Designing a helical minibinder for a hydrogenase expression/formation protein

The starting design is an 84-residue minibinder that lays two helices against a hydrogenase expression/formation protein from Gammaproteobacteria, or possibly one domain of it.

Target sequence: MPSPIVENMLERHGYPRLDEAALAPFLAAHPRAVLFFCAEPQKYPESNDVAMVLPELVKEFDGLAAAIVAADFEQALQARFDFTVWPALAFFNEGNYCGAITGIQNWEDYLQRIPALLDAADGGMIPAVNV

Starting binder: EREEEEFEEELERLERLLRFRKRRFLAFLPSMVEQRIRRIRESPGLSDEEYEQQIQRIIRMFEELLELWLDEWEEELEEFLAAR

A model of the two together, with the target as the first chain:
Amino acid sequence: MPSPIVENMLERHGYPRLDEAALAPFLAAHPRAVLFFCAEPQKYPESNDVAMVLPELVKEFDGLAAAIVAADFEQALQARFDFTVWPALAFFNEGNYCGAITGIQNWEDYLQRIPALLDAADGGMIPAVNV
Amino acid sequence: EREEEEFEEELERLERLLRFRKRRFLAFLPSMVEQRIRRIRESPGLSDEEYEQQIQRIIRMFEELLELWLDEWEEELEEFLAAR
């Protein structure tokens, strides 16, 4: 969970916290989506940095909706997508998993990688709810 | 009372914290500002009001993120000092 200061900032943006039941409705409502896997900031200090950048990423990419994965749902959801590094931003296009960006990245790397993930033409996508 | 080795370990932890915060600050804020300024320069047809709005958004973004990073830095430093 981010620090209280950063958490208060995220609350002002109104990003939903997703449990198992909320995942499919969220992805159905938002053709382009990013899910934030916050992890434990004491273990993963980069979580606060990613949380601070998340609203700026949403502003940068039209139609991108963000949500925070509920802490007790993170490991179950993460196992379906096979990424092993925290914190993470997992991207979805039309409900299909496009890939993740783990850790904190330079701003220019986000500008390059996010469109590449969302606009991938063939293969590589794993549906978020295929179990 | 503190031993010389214990003092050196504390200095190394503080140095790592300071380097981490400097690196994170430099990874985001200048690049975001530069990219957004570049986008305004490359946007033909913006009205004077639209330019003003975009500039104010950049200034507000810069001020908000800087404040968040400084507040996080102060909290992290306080936790470091308290955890001794």

All structures and binding effects described here come from computation rather than experiment.

On the binder's first helix, Arg21 forms a salt bridge with target Asp49, Arg36 with target Glu56 and Glu60, and Arg39 with target Glu60. Binder Ser31, Met32 and Gln35 gather around target Trp107. On the second helix, Leu68, Trp69 and Glu72 rest against target Met52.

Each design mutates the parent sequence, meaning the best binder so far, and is compared with it. Residues belong to the binder unless marked as the target's.

1. Problem: What does Arg21Glu + Gln35Met + Asp71Arg do to the starting design? Solution: Predicted binding is reduced, and the binder cannot be placed reliably. Arg21 pairs with target Asp49, so a glutamate there may bring repulsion. Methionine cannot reproduce Gln35's hydrogen bonds to target Glu60 and Trp107, while Asp71 only grazes target Ile5. The effects of the three mutations cannot be separated.

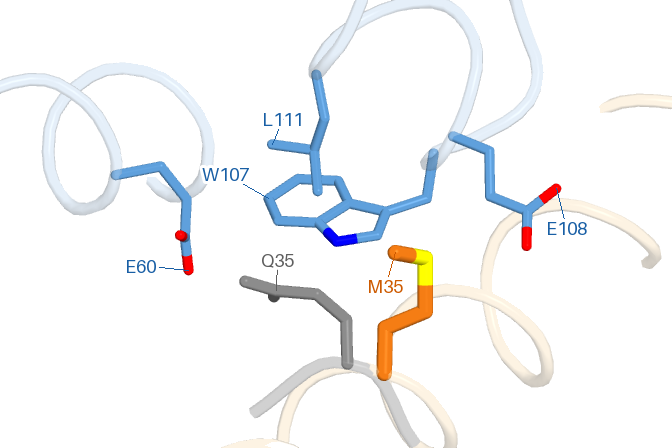
Gln35Met, with the old side chain in gray, the new one in orange, and target Glu60, Trp107, Glu108 and Leu111 in blue. These views use one predicted model apiece and draw its polar contacts as dashes; the discussion ignores those that don't recur across predictions.

2. Problem: How does Arg21Asn + Ala27Met + Arg38Lys, all on the first helix, fare? Solution: Predicted binding is sharply reduced, leaving the binder's position uncertain. In the parent sequence, Ala27 just brushes target Asn106 and Trp107, and Arg38 makes no lasting contact. Suspicion therefore falls on position 21, where a short, neutral asparagine cannot form the salt bridge to target Asp49.

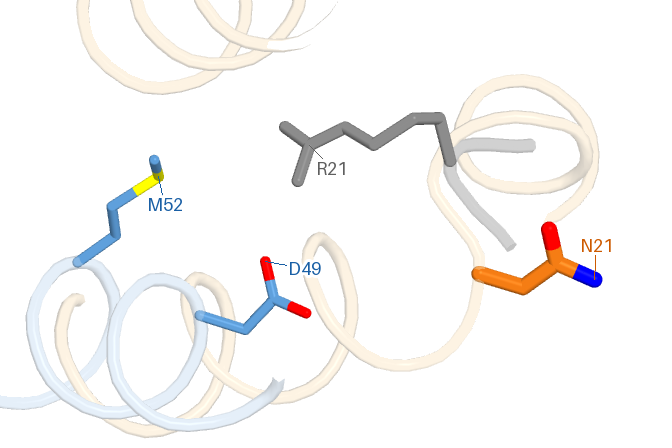
Arg21Asn, overlaid on the parent sequence's pose, near target Asp49 and Met52.

3. Problem: What follows from Met32Phe + Glu72Asp, one mutation on each helix? Solution: The pair reduces predicted binding and yields no dependable arrangement. Flexible Met32 lies against target Glu56 and Trp107, where a rigid ring may fit poorly. Glu72 hydrogen-bonds to target Ser3 and touches target Met52, and the shorter aspartate may not reach as far. Either could be responsible.

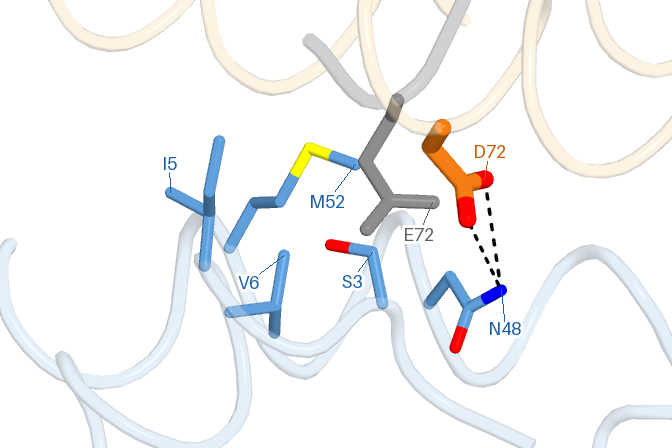
Glu72Asp among target Ser3, Ile5, Val6, Asn48 and Met52.

4. Problem: What is the effect of Ala27Val + Gln35Asn? Solution: Predicted binding is reduced, and the modelled complex is uncertain. Asparagine keeps Gln35's amide but is one carbon shorter, so it may fall short of target Glu60, Trp107 and Leu111. Valine, at the edge of the interface, suits a helix less well than alanine and could also contribute.

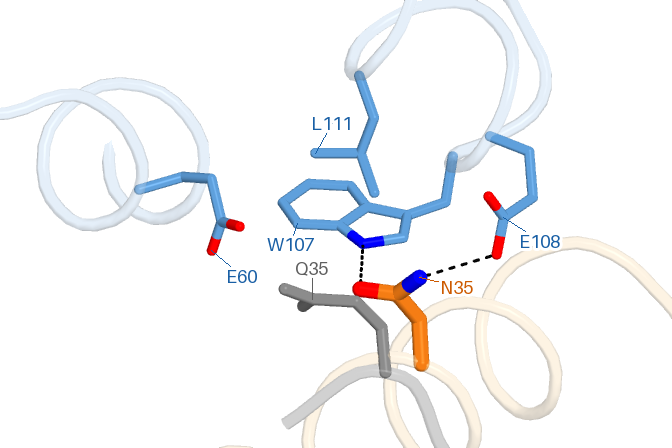
Gln35Asn beside target Glu60, Trp107, Glu108 and Leu111.

5. Problem: On the second helix, what does Leu65Glu + Glu75Leu do? Solution: It greatly reduces predicted binding, and no clear binding mode emerges. Leu65 leans on target Glu56, so a glutamate would replace a nonpolar contact with neighboring negative charges. That seems a likelier cause than the loss of Glu75, which only skims target Ser3, Pro4 and Ile5.

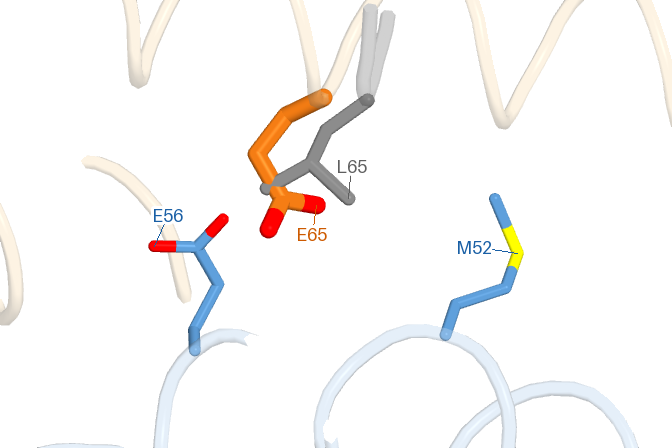
Leu65Glu with target Met52 and Glu56.

6. Problem: How does the binder respond to Arg36Tyr + Arg39Tyr + Glu72Ser? Solution: Predicted binding is severely reduced, with no trustworthy placement. Neutral tyrosines cannot replace the salt bridges that the two arginines make to the acidic patch of target Glu56 and Glu60. Serine may also be too short to keep Glu72's contacts with target Ser3 and Met52.

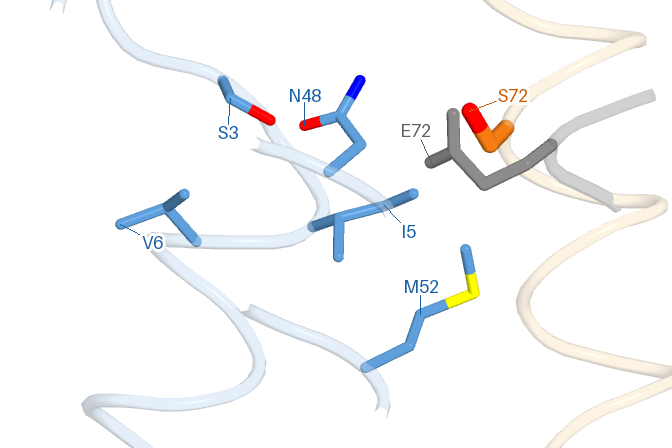
Glu72Ser near target Ser3, Ile5, Val6, Asn48 and Met52.

7. Problem: What happens with two alanines, Ser31Ala + Leu65Ala? Solution: They reduce predicted binding. Ser31 sits against target Trp107, which Ala31 hardly reaches. Ala65 gives up leucine's contact with target Glu56 and only brushes target Met52. Elsewhere, Arg36 gains contact with target Trp107 and Glu72 with target Ile5, while Leu68 leaves target Met9. The smaller side chains probably fill the interface less well.

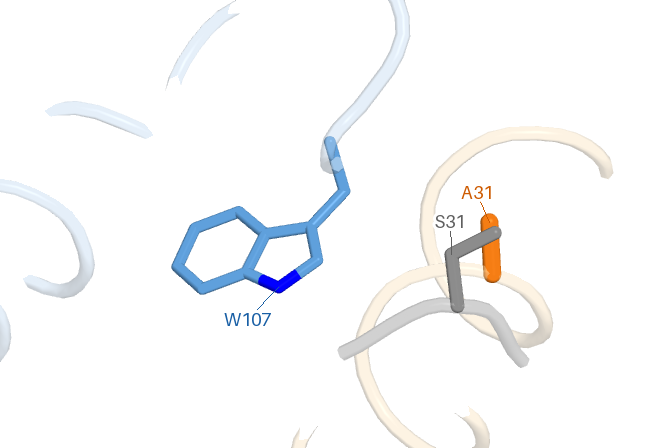
Ser31Ala next to target Trp107.

8. Problem: Where does Ala27Val + Arg36Gln lead? Solution: Predicted binding is strongly reduced, and the binder has no settled position. Arg36 hydrogen-bonds to the backbone of target Glu56 and pairs with the charges of target Glu56 and Glu60, whereas glutamine is shorter and uncharged. Design 4 also carries Ala27Val and suffers less, which points toward the loss of arginine.

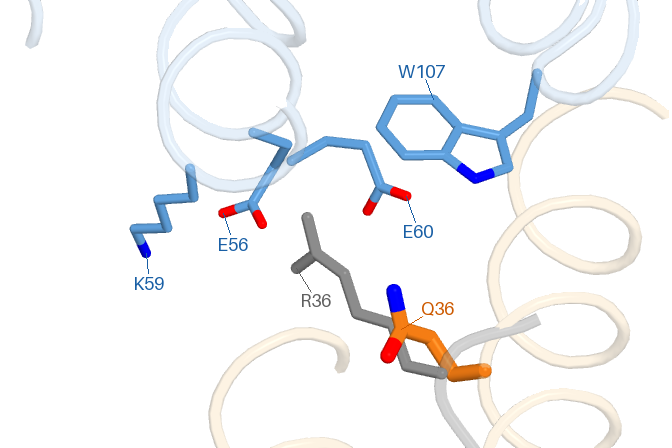
Arg36Gln with target Glu56, Lys59, Glu60 and Trp107.

9. Problem: What comes of trading two acids for leucines, Glu72Leu + Glu75Leu? Solution: Predicted binding is essentially unchanged, so the starting design remains the parent sequence. Position 72 exchanges its hydrogen bond to target Ser3 and contact with target Met52 for contacts with target Ile5 and Asn48, and Leu75 settles against target Pro4. Phe28 and Met32 gain contacts too, but Arg36 loses its backbone hydrogen bond and Leu68 parts from target Met9. Gains and losses may cancel.

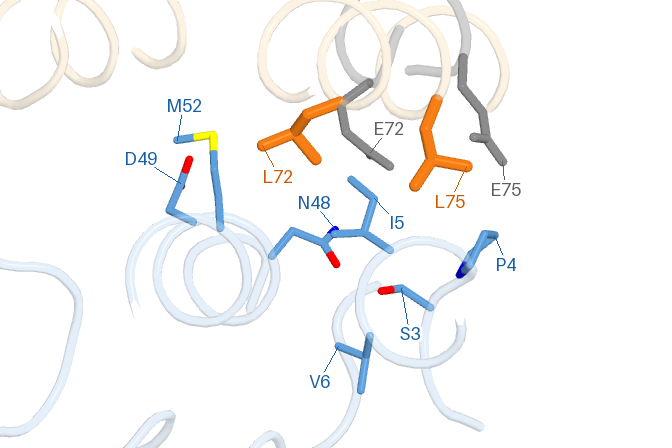
Glu72Leu + Glu75Leu near target residues including Ser3, Pro4, Ile5, Asn48 and Met52.

10. Problem: How does Gln35Phe + Glu75Met fare? Solution: Predicted binding is improved, and this becomes the parent sequence. Phe35 gives up glutamine's hydrogen bonds and sets its ring against target Trp107 and Leu111. Met75 lies against target Pro4 and Ile5, which glutamate only skims. Both mutations match a nonpolar side chain to a nonpolar surface, a plausible source of the gain, though neither can be credited alone.

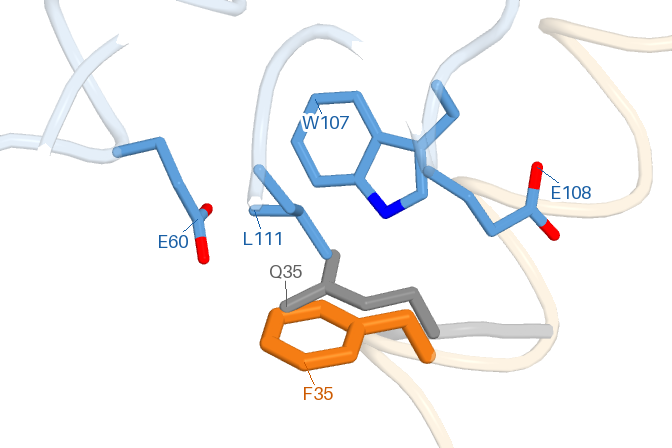
Gln35Phe beside target Glu60, Trp107, Glu108 and Leu111.

11. Problem: What does Arg24Ile + Arg36Met do to the new parent sequence? Solution: Predicted binding is heavily reduced, and the binder's orientation is unresolved. Arg24 rests on target Ile104, a contact isoleucine might or might not keep. Methionine resembles the long stem of Arg36 but lacks its charged tip, so losing the salt bridges to target Glu56 and Glu60 is the likelier cause.

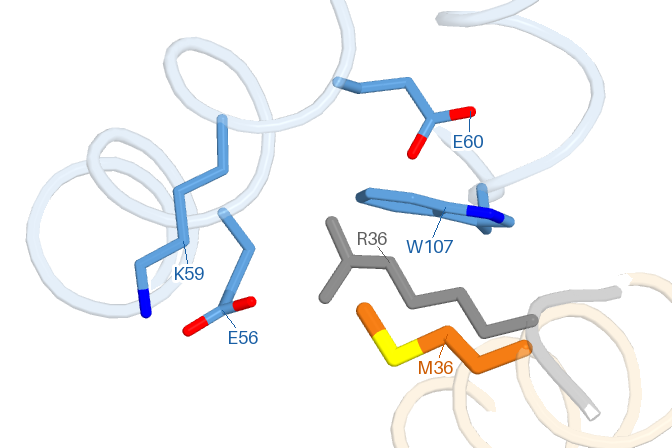
Arg36Met with target Glu56, Lys59, Glu60 and Trp107.

12. Problem: What is the result of Phe25Trp + Met32Pro? Solution: There is a large reduction in predicted binding, with no reliable complex. Phe25 fits against target Asp49, Met52 and Val53, where tryptophan may be too bulky. Proline removes the side chain that reaches target Glu56 and Trp107 and, lacking a backbone hydrogen-bond donor, may distort the first helix.

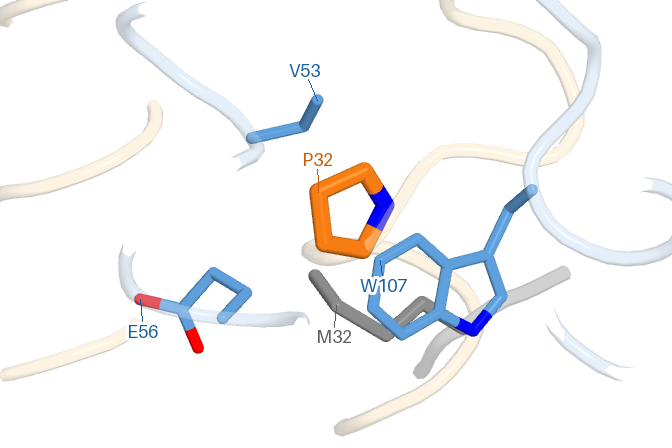
Met32Pro near target Val53, Glu56 and Trp107.

13. Problem: How does Pro30Arg + Glu74Ala compare? Solution: It improves predicted binding, and both mutations are carried forward. Neither position touches the target consistently before or after, so direct contacts do not explain the gain. Replacing a mid-helix proline may steady the first helix. Elsewhere, Arg24 gains a hydrogen bond to the backbone of target Ile104, Phe28 meets target Asn106, and Glu72 meets target Val6.

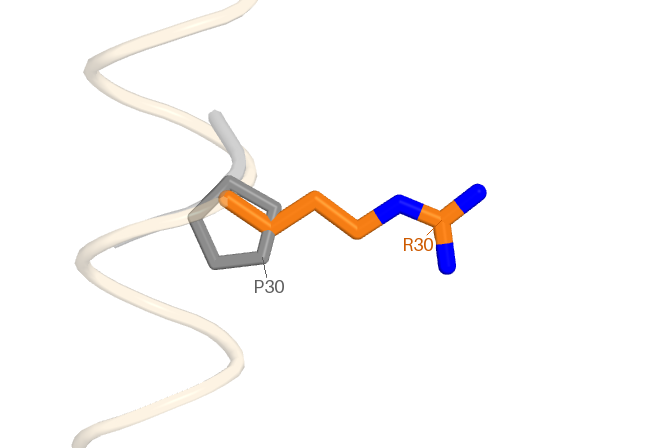
Pro30Arg, with no target residue close enough to be drawn.

14. Problem: What happens with Leu17Arg + Arg24Ser + Trp73Leu? Solution: Predicted binding is improved, making this the parent sequence. Arg17 keeps leucine's contact with target Pro45 and adds a salt bridge to target Glu46 and a hydrogen bond to the backbone of target Lys43. These may outweigh the loss at position 24, where serine drops the hydrogen bond to target Ile104 and scarcely reaches it. Position 73 has no lasting contact either way. Phe25 gains contact with target Asp49, while the recent gains at Phe28 and Glu72 disappear.

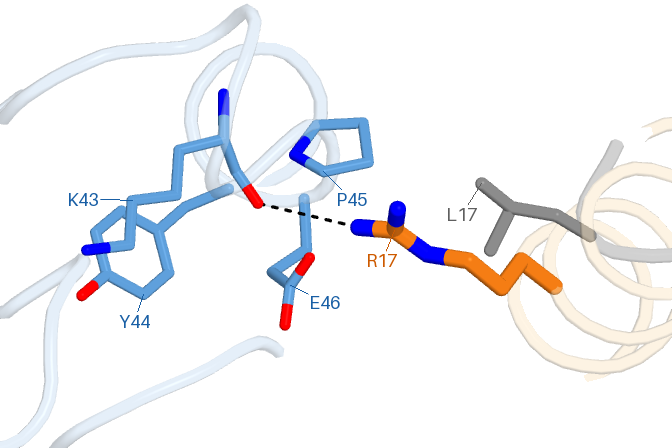
Leu17Arg alongside target Lys43, Tyr44, Pro45 and Glu46.

15. Problem: What effect does Phe25Tyr + Ala27Leu have? Solution: Predicted binding stays about the same, and the parent sequence is kept. Tyr25 covers target Asp49, Met52 and Val53 just as phenylalanine does, suggesting that their shared ring does the work. Leu27 adds only a glancing touch on target Asn106. Arg21 loses a hydrogen bond to the backbone of target Pro45, and Leu68 loses contact with target Ile5.

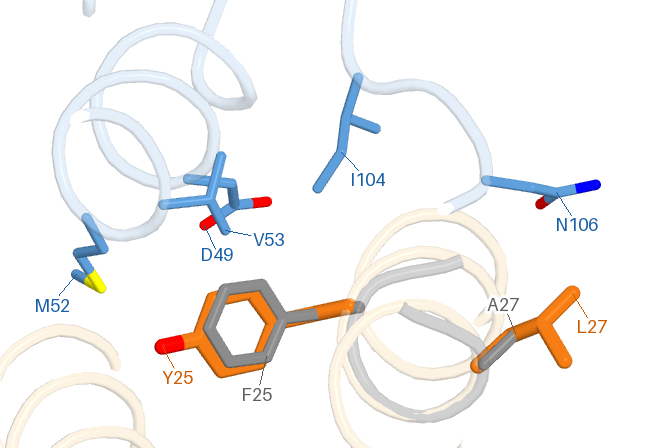
Phe25Tyr + Ala27Leu with target Asp49, Met52, Val53, Ile104 and Asn106.

16. Problem: How does the binder respond to Ala27Asn + Leu68Met + Trp69His? Solution: With predicted binding roughly unchanged, these mutations are not kept. Met68 preserves leucine's contacts with target Ile5, Met9 and Met52. His69 retains tryptophan's hydrogen bond to target Asp49 but leaves target Met52, and Asn27 grazes target Asn106. Shifts elsewhere may compensate: Ser31 hydrogen-bonds to the backbone of target Trp107, and Phe25 and Phe28 reach target Ile104, although Phe25 leaves target Val53.

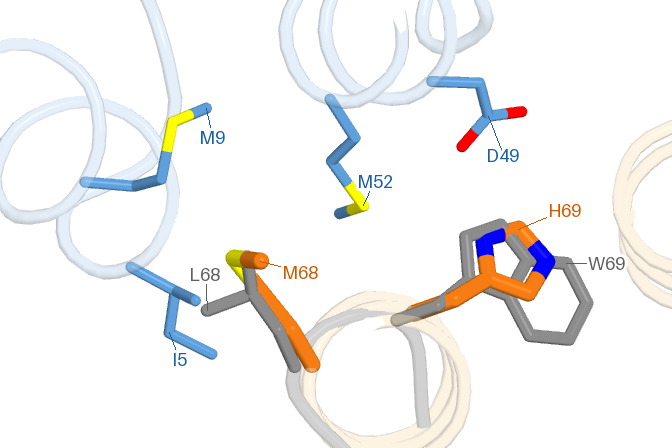
Leu68Met + Trp69His near target Ile5, Met9, Asp49 and Met52.

17. Problem: What follows from Arg36Leu + Asp48Arg + Trp69His? Solution: Predicted binding is greatly reduced, and the binder's placement is in doubt. Asp48 has no regular partner on the target, and histidine keeps Trp69's hydrogen bond to target Asp49 in design 16. That makes Arg36Leu the main suspect, since leucine offers neither charge nor hydrogen bonds to target Glu56 and Glu60.

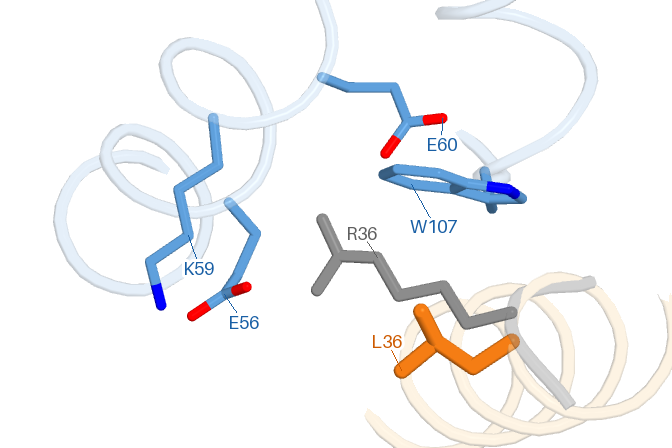
Arg36Leu, overlaid on the parent sequence's pose, with target Glu56, Lys59, Glu60 and Trp107.

The best binder overall is design 14, with a confidently modelled interface and predicted binding far improved over the start. It carries Leu17Arg + Arg24Ser + Pro30Arg + Gln35Phe + Trp73Leu + Glu74Ala + Glu75Met.

Final binder: EREEEEFEEELERLERRLRFRKRSFLAFLRSMVEFRIRRIRESPGLSDEEYEQQIQRIIRMFEELLELWLDELAMELEEFLAAR

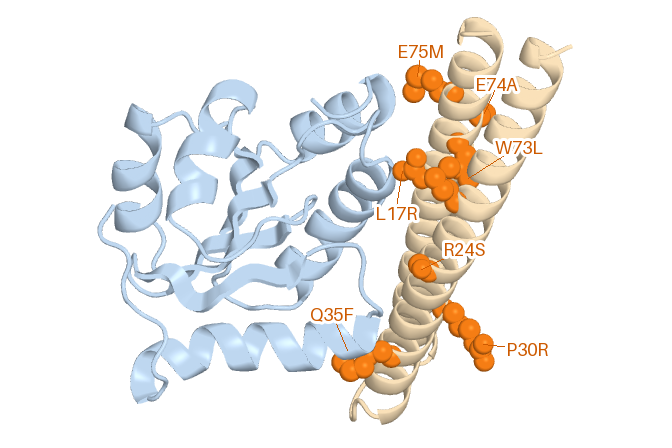
The final complex, with the target in pale blue, the binder in pale orange, and side chains that differ from the start as orange spheres.

For this target, the predictions favor a first helix that presents arginines to acidic residues: Arg17 to target Glu46, Arg21 to target Asp49, Arg36 to target Glu56 and Glu60, and Arg39 to target Glu60. The case is strongest for Arg36, since every design replacing it loses predicted binding badly, although always alongside other mutations.

They also favor covering the target's nonpolar surfaces. Aromatic rings at positions 25 and 28 meet target Val53, while Met32 and Phe35 flank target Trp107. On the second helix, Leu65 and leucine or methionine at 68 cover target Met52, and Met75 reaches target Pro4 and Ile5. Position 69 appears to accept tryptophan or histidine as a hydrogen-bond donor to target Asp49. Glu72 and Glu76 hydrogen-bond to target Asn48, though leucine at 72 is tolerated in one combination.

The predictions argue against removing the salt-bridging arginines, placing acids at 21 or 65 opposite the target's own, shrinking positions 31 and 65 together, and putting proline within the first helix. Because every design changes several residues, these preferences remain inferences about predicted binding.